Q: The target is UDP-N-acetylmuramoyl-tripeptide--D-alanyl-D-alanine ligase from Anaerococcus, possibly just one domain: MADVLLIKNLNEDQLNSKSLIPVTFQINISDKDKLVNIFNVLKDKKLVENKKLGIKKSSITLELFSSNITEVIKELIKNDFMIYGVYILYDNYLGGK
The starting minibinder is: SDEEIIEQMTKVLKEFLKQYPDAKVFLIFLDLPKGKFVIRFRYDKKFRELRYKYENGKLREIS

This is the structural model for those sequences.
């Protein structure tokens, strides 16, 4: 694990941003149908505003306002996802999007 | 095992959400080699951090 940007310090301005930001949720992904369902639930609740879902082996990346991060966490937990990381990327330091 | 730690982290996170229902979480970090788990959040207009360590099969809050 050599990824230096997994832990970001956010200042007050970044947390109060009114723009959509990409947030990555490290979760157990065992069932893609379950994942698609939770994505639709999040969209129906207007918690995420992206046109596509970024899926990797053990994480999803969603575009949302930072104020909605906690509600997304709650929805993931309600749907029996195990969460072991949440982080915010503001640039391309970790490589392409 | 890593799966056991992740299950304990999820339990801790559930308890956190009950204790701080209006918290605005902006970071969750797990350091598996050191067995450390961190939640950074804003609550009552202050930036706060809870830290936990995995010991004896259980996550315990540390200062």
């Amino acid at each position: 694990m050599a990824d230096v940007l997994l832990i970001k310090n956010l200042n007050e301005d970044q947390l109060n941003s009114k723009s959509l930001i990409p947030v990555t949720f490290q979760i157990n992904i065992s069932d893609k149908d379950k994942l698609v369902n939770i994505f639709n639930v999040l969209k129906d609740k207007k918690l995420v505003e992206n046109k596509k879902l970024g899926i990797k082996k053990s994480s999803i990346t969603l575009e949302l306002f930072s104020s909605n991060i906690t509600e997304v966490i709650k929805e993931l937990i309600k749907n029996d996802f195990m969460i072991y990381g949440v982080y915010i990327l503001y640039d391309n330091y970790l490589g392409g999007k | 095992s890593d799966e056991e730690i992740i299950e304990q982290m999820t339990k801790v996170l559930k308890e956190f959400l009950k204790q701080y229902p209006d918290a605005k979480v902006f970071l969750i970090f797990l350091d598996l080699p050191k067995g450390k788990f961190v939640i950074r959040f804003r609550y009552d207009k202050k930036f706060r951090e809870l830290r936990y360590k995995y010991e004896n099969g259980k996550l315990r809050e540390i200062s």
How does it sit?

A: Its first helix lies against target I73, I77, M82 and Y84, while its first strand pairs with the backbone of target V86. Every structure and outcome here is computed, and nothing is measured. This design is the first template, the best so far, on which substitutions are made.

Q: How do M to F at position 9, K to M at 14, V to E at 25 and R to K at 42 affect recognition?

A: Predicted recognition suffers badly, with no reliable placement. In the template, these positions meet target Y84, I77, I73 and N16, respectively. Putting a charge beside nonpolar I73 may be costly.

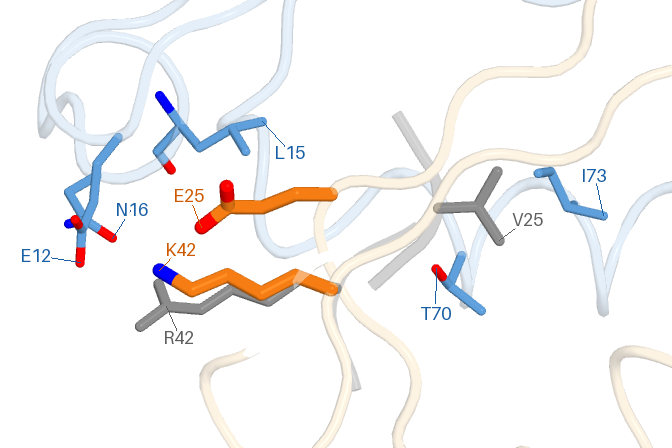
V to E at 25 and R to K at 42, overlaid on the template's pose near target N16 and I73, with old side chains gray, new ones orange and target residues blue. In every panel, a dashed line is a polar contact in that particular model; some don't hold up in repeat predictions, and the text doesn't count them.

Q: After E to M at position 7, M to F at 9, L to M at 13 and V to Y at 25, does it attach better?

A: No, far less well in the prediction, which finds no dependable arrangement. Helix residue L13 normally nestles among target I73, I77 and I83, and tyrosine at 25 could crowd that same patch.

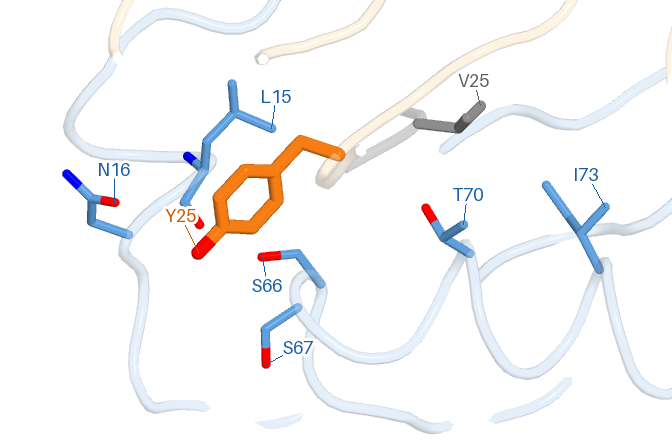
V to Y at 25, overlaid on the template's pose near target T70 and I73.

Q: Is L to I at position 17 with R to Y at 40 worth synthesizing for tighter binding?

A: No, it is expected to bind much worse, and its position is uncertain. The template's L17 leans on target K74, and R40, on the second strand, hydrogen-bonds to target N9. Either change could be responsible.

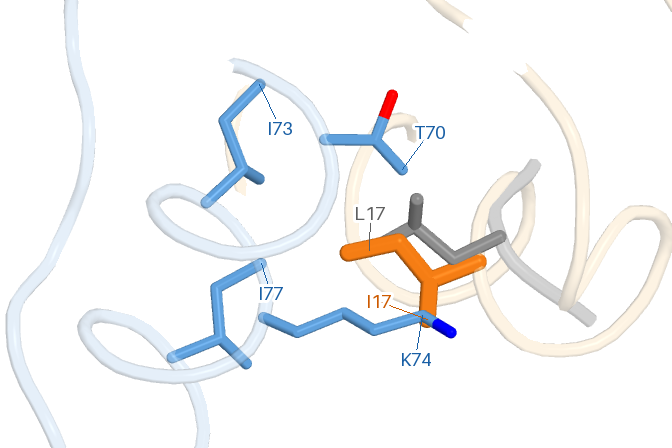
L to I at 17, with target I73, K74 and I77.

Q: What do M to R at position 9 and V to R at 25 do to recognition?

A: Modelled recognition collapses, leaving no trustworthy fit. Both substitutions put long, charged side chains where nonpolar ones meet target Y84 and I73, probably a poor match.

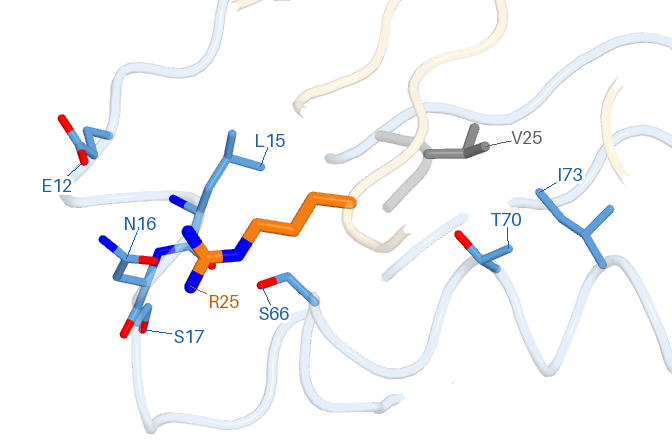
V to R at 25, overlaid on the template's pose near target T70 and I73.

Q: Does it attach better with M to F at position 9, T to V at 10, L to F at 17 and R to E at 40?

A: No, predicted attachment is far poorer, with no settled placement. A rigid ring may fit badly against target K74, and position 40 reverses its charge, but neither effect is isolated.

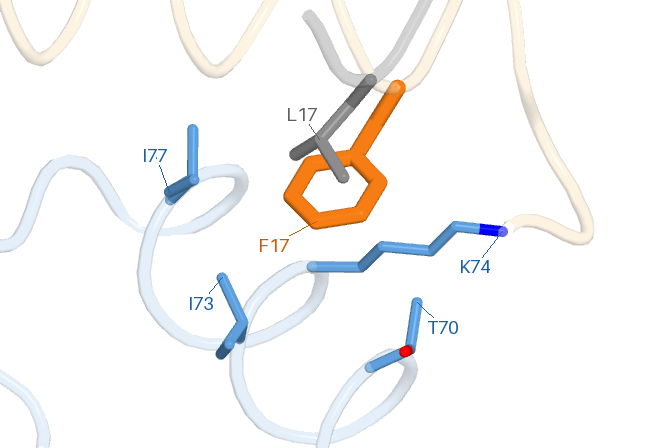
L to F at 17, with target I73, K74 and I77.

Q: Is F to Y at position 26 with L to Q at 27 worth making?

A: Yes, predicted binding improves, and this becomes the template. On the first strand, Y26 keeps a ring against target L10 and L15. Q27 only grazes target I7 and Y87, which leucine rested on, and binder F29 loses target I7. These contacts don't explain the gain.

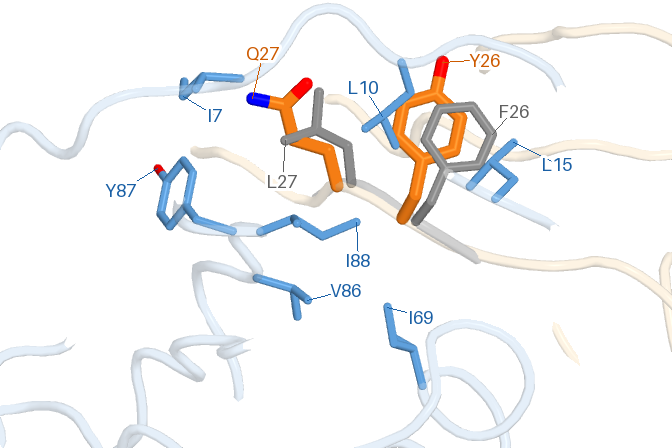
F to Y at 26 and L to Q at 27, with target I7, L10, L15 and Y87.

Q: How do I to V at position 28 and F to L at 29 affect recognition?

A: Predicted recognition improves, and both carry forward. V28 gives up target G85 but keeps the backbone pairing with V86, while L29 still meets target Y87. Binder T10 gains target M82, and R42 regains its hydrogen bond to target N16. Smaller side chains may let the strand settle better.

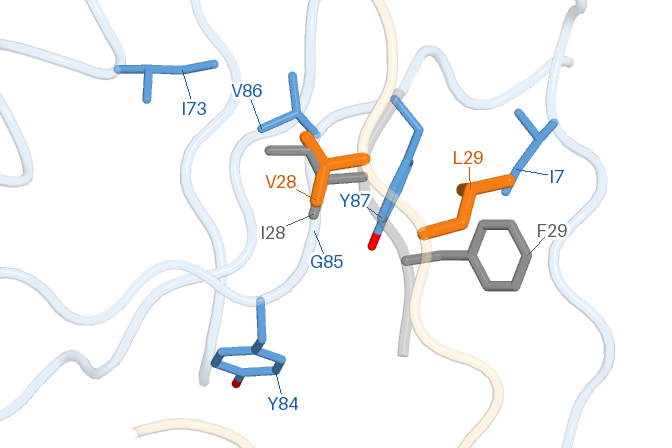
I to V at 28 and F to L at 29, with target G85, V86 and Y87.

Q: Does it attach better after M to F at position 9, Y to L at 26, Q to E at 27 and L to Q at 30?

A: No, about as before in the prediction, so the template stays. F9 and L26 retain target Y84 and L15. Q30 adds hydrogen bonds to target Q26 and Y87, perhaps offsetting those that positions 27 and 42 lose to target N9 and N16. F9 is evidently tolerable here.

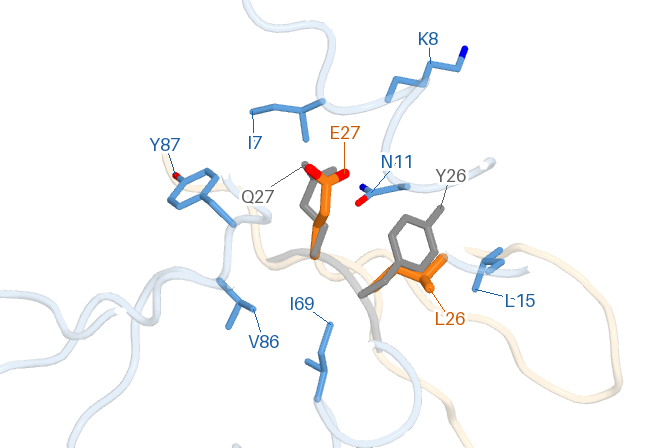
Q to E at 27 and Y to L at 26, with target I7, L15 and V86.

Q: Is L to F at position 13 with L to V at 17 worth synthesizing?

A: No, expected binding is far weaker, with no credible fit. Phenylalanine may overfill the space among target I73, I77 and I83, while valine is shorter and less suited to a helix.

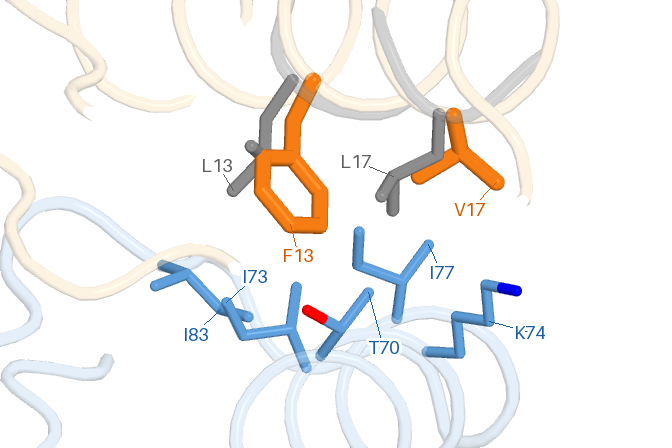
L to F at 13 and L to V at 17, overlaid on the template's pose near target I73, K74 and I77.

Q: How is recognition affected by I to V at position 6, V to A at 12, L to V at 30 and K to Q at 46?

A: It is predicted to improve, and all four enter the template. V6 and V30 keep target Y84, though V6 lets go of M82; positions 12 and 46 make no lasting contact. Binder T10 gains target I77, while M9 loses target Y84 and A23 its bond to target T70. Less bulk around Y84 may help the helix settle.

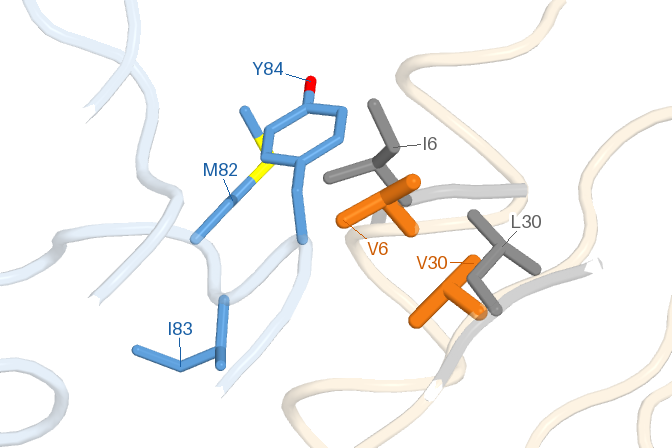
I to V at 6 and L to V at 30, with target M82 and Y84.

Q: Does it attach better with E to V at position 3, E to L at 7, L to W at 29 and R to T at 42?

A: No, less well in the model. V3 and L7 touch target M82, and W29 keeps target Y87, but short T42 loses the hydrogen bond to target N16. That loss or tryptophan's bulk may matter.

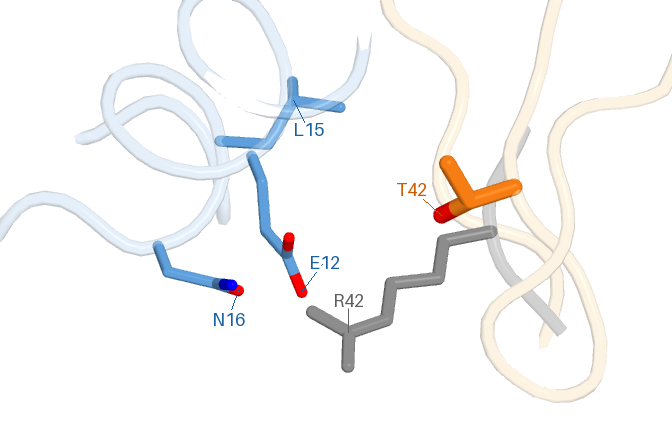
R to T at 42, with target E12, L15 and N16.

Q: Is the mutant with K to N at position 14, L to M at 17, P to S at 21 and F to Y at 47 worth making?

A: No, it is predicted to bind far worse, and cannot be placed reliably. These changes reach the helix's contacts with target I77 and K74, the following loop, and the third strand's contact with target E12 and L15, so the cause is unclear.

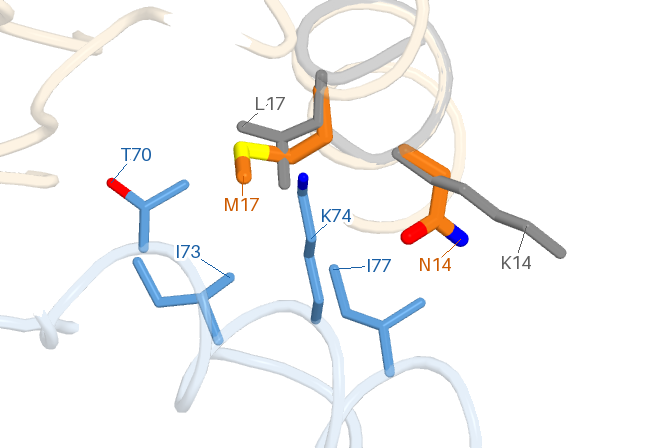
L to M at 17 and K to N at 14, overlaid on the template's pose near target K74 and I77.

Q: What do K to R at position 14 and Y to A at 26 do to recognition?

A: Computed recognition drops sharply. R14 still meets target I77, A26 touches target L10 and L15, and new hydrogen bonds even appear. The contacts don't explain the drop, though alanine offers far less surface than a ring.

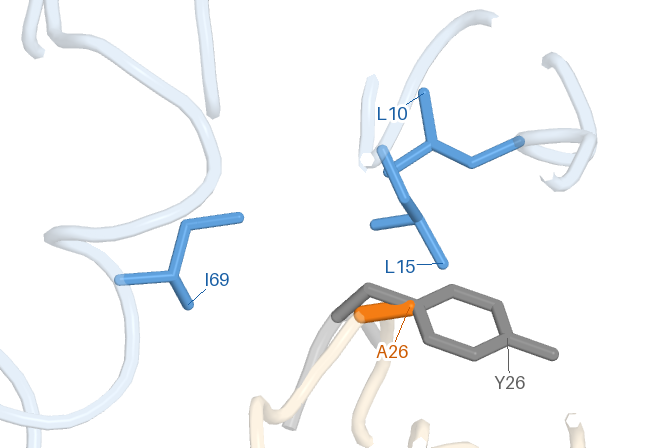
Y to A at 26, with target L10, L15 and I69.

Q: After L to K at position 17 and Y to M at 26, does it attach better?

A: No, predicted attachment is much poorer, with no stable placement. Lysine beside target K74 may be repelled. Methionine removes the ring against target L15, although leucine was tolerated there.

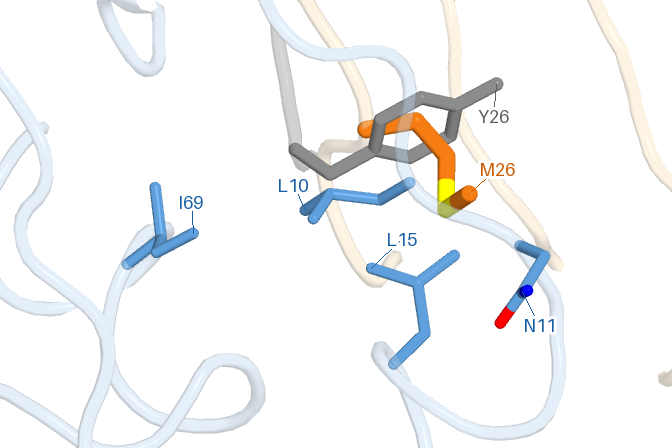
Y to M at 26, overlaid on the template's pose near target L10 and L15.

Q: Is V to L at position 6 with L to F at 29 worth synthesizing?

A: No, it is expected to bind worse. Target Y84 and Y87 remain their partners, and binder A23 regains its bond to target T70. Both substitutions add bulk where trimming accompanied gains, which suggests crowding.

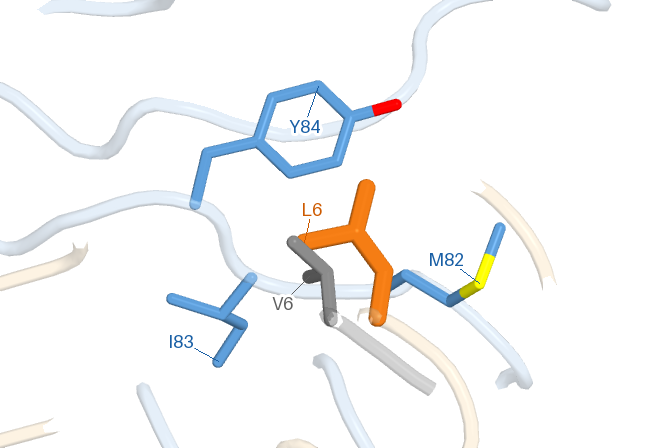
V to L at 6, with target M82 and Y84.

Q: How do E to L at position 3 and T to Y at 10 affect recognition?

A: Modelled recognition suffers. L3 leaves target M82. Y10 spreads over target F81, M82 and I83 but forfeits threonine's hydrogen bond to the I83 backbone. Binder L13 loses target I73 and I77, as if the ring props the helix away.

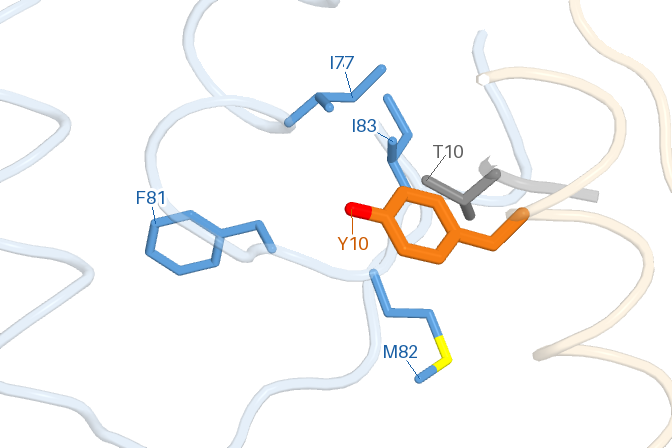
T to Y at 10, with target I77, F81, M82 and I83.

Q: Does it attach better with V to I at position 6 and R to F at 42?

A: No, less well in the prediction. I6 recovers target M82, and F42 trades the hydrogen bond to target N16 for contact with E12 and L15. Binder K24 takes over N16, but L29 loses target Y87, so the added bulk may shift the fit.

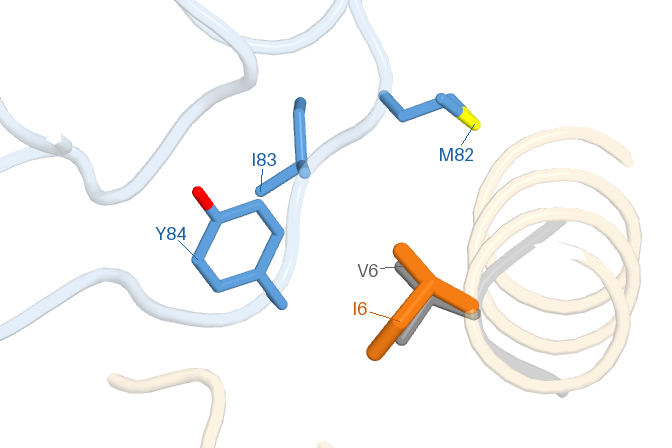
V to I at 6, with target M82 and Y84.

Q: Is T to D at position 10 with K to R at 14 worth making?

A: No, predicted binding is far worse. R14 adds a hydrogen bond to the target's I77 backbone, but D10 keeps only target M82, and binder L13 and L29 lose target I73 and Y87. Aspartate's charge probably suits this greasy patch poorly, though R14 also appears in another large loss.

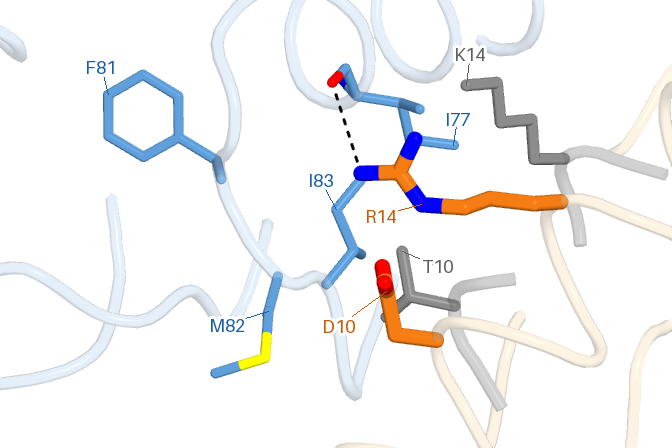
T to D at 10 and K to R at 14, with target I77, M82 and I83.

Q: Which design is best overall?

A: The template with V6, A12, Y26, Q27, V28, L29, V30 and Q46. It has a confidently modelled interface and is predicted to bind far better than the start: SDEEIVEQMTKALKEFLKQYPDAKVYQVLVDLPKGKFVIRFRYDKQFRELRYKYENGKLREIS

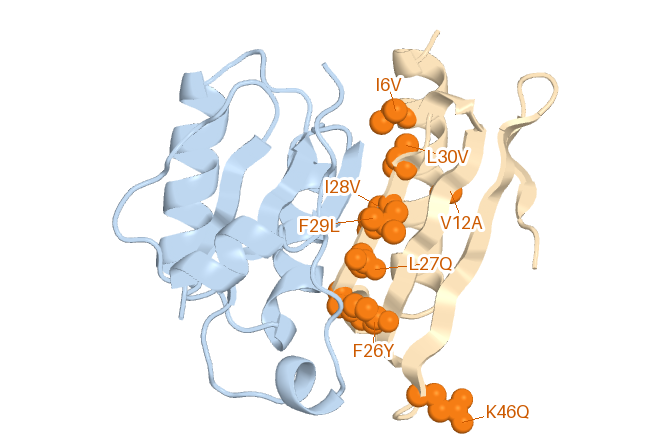
The final complex, with the target pale blue, the binder pale orange and side chains changed from the start as orange spheres.

Q: What does this target want from a binder?

A: The predictions favor compact nonpolar side chains: binder V6 and V30 against target Y84, L29 against Y87, and V28 pairing with V86. Along the target's helix from T70 to I77, they favor keeping binder L13, K14, L17 and V25. Binder Y26 and F47 supply rings to cover target L15, while small, polar T10 and long R42 hydrogen-bond to target I83 and N16.

They disfavor extra bulk at binder positions 6, 10 and 29, charge at 10, 17 and 25, and alanine at 26. Because substitutions always come in groups, each preference remains an inference.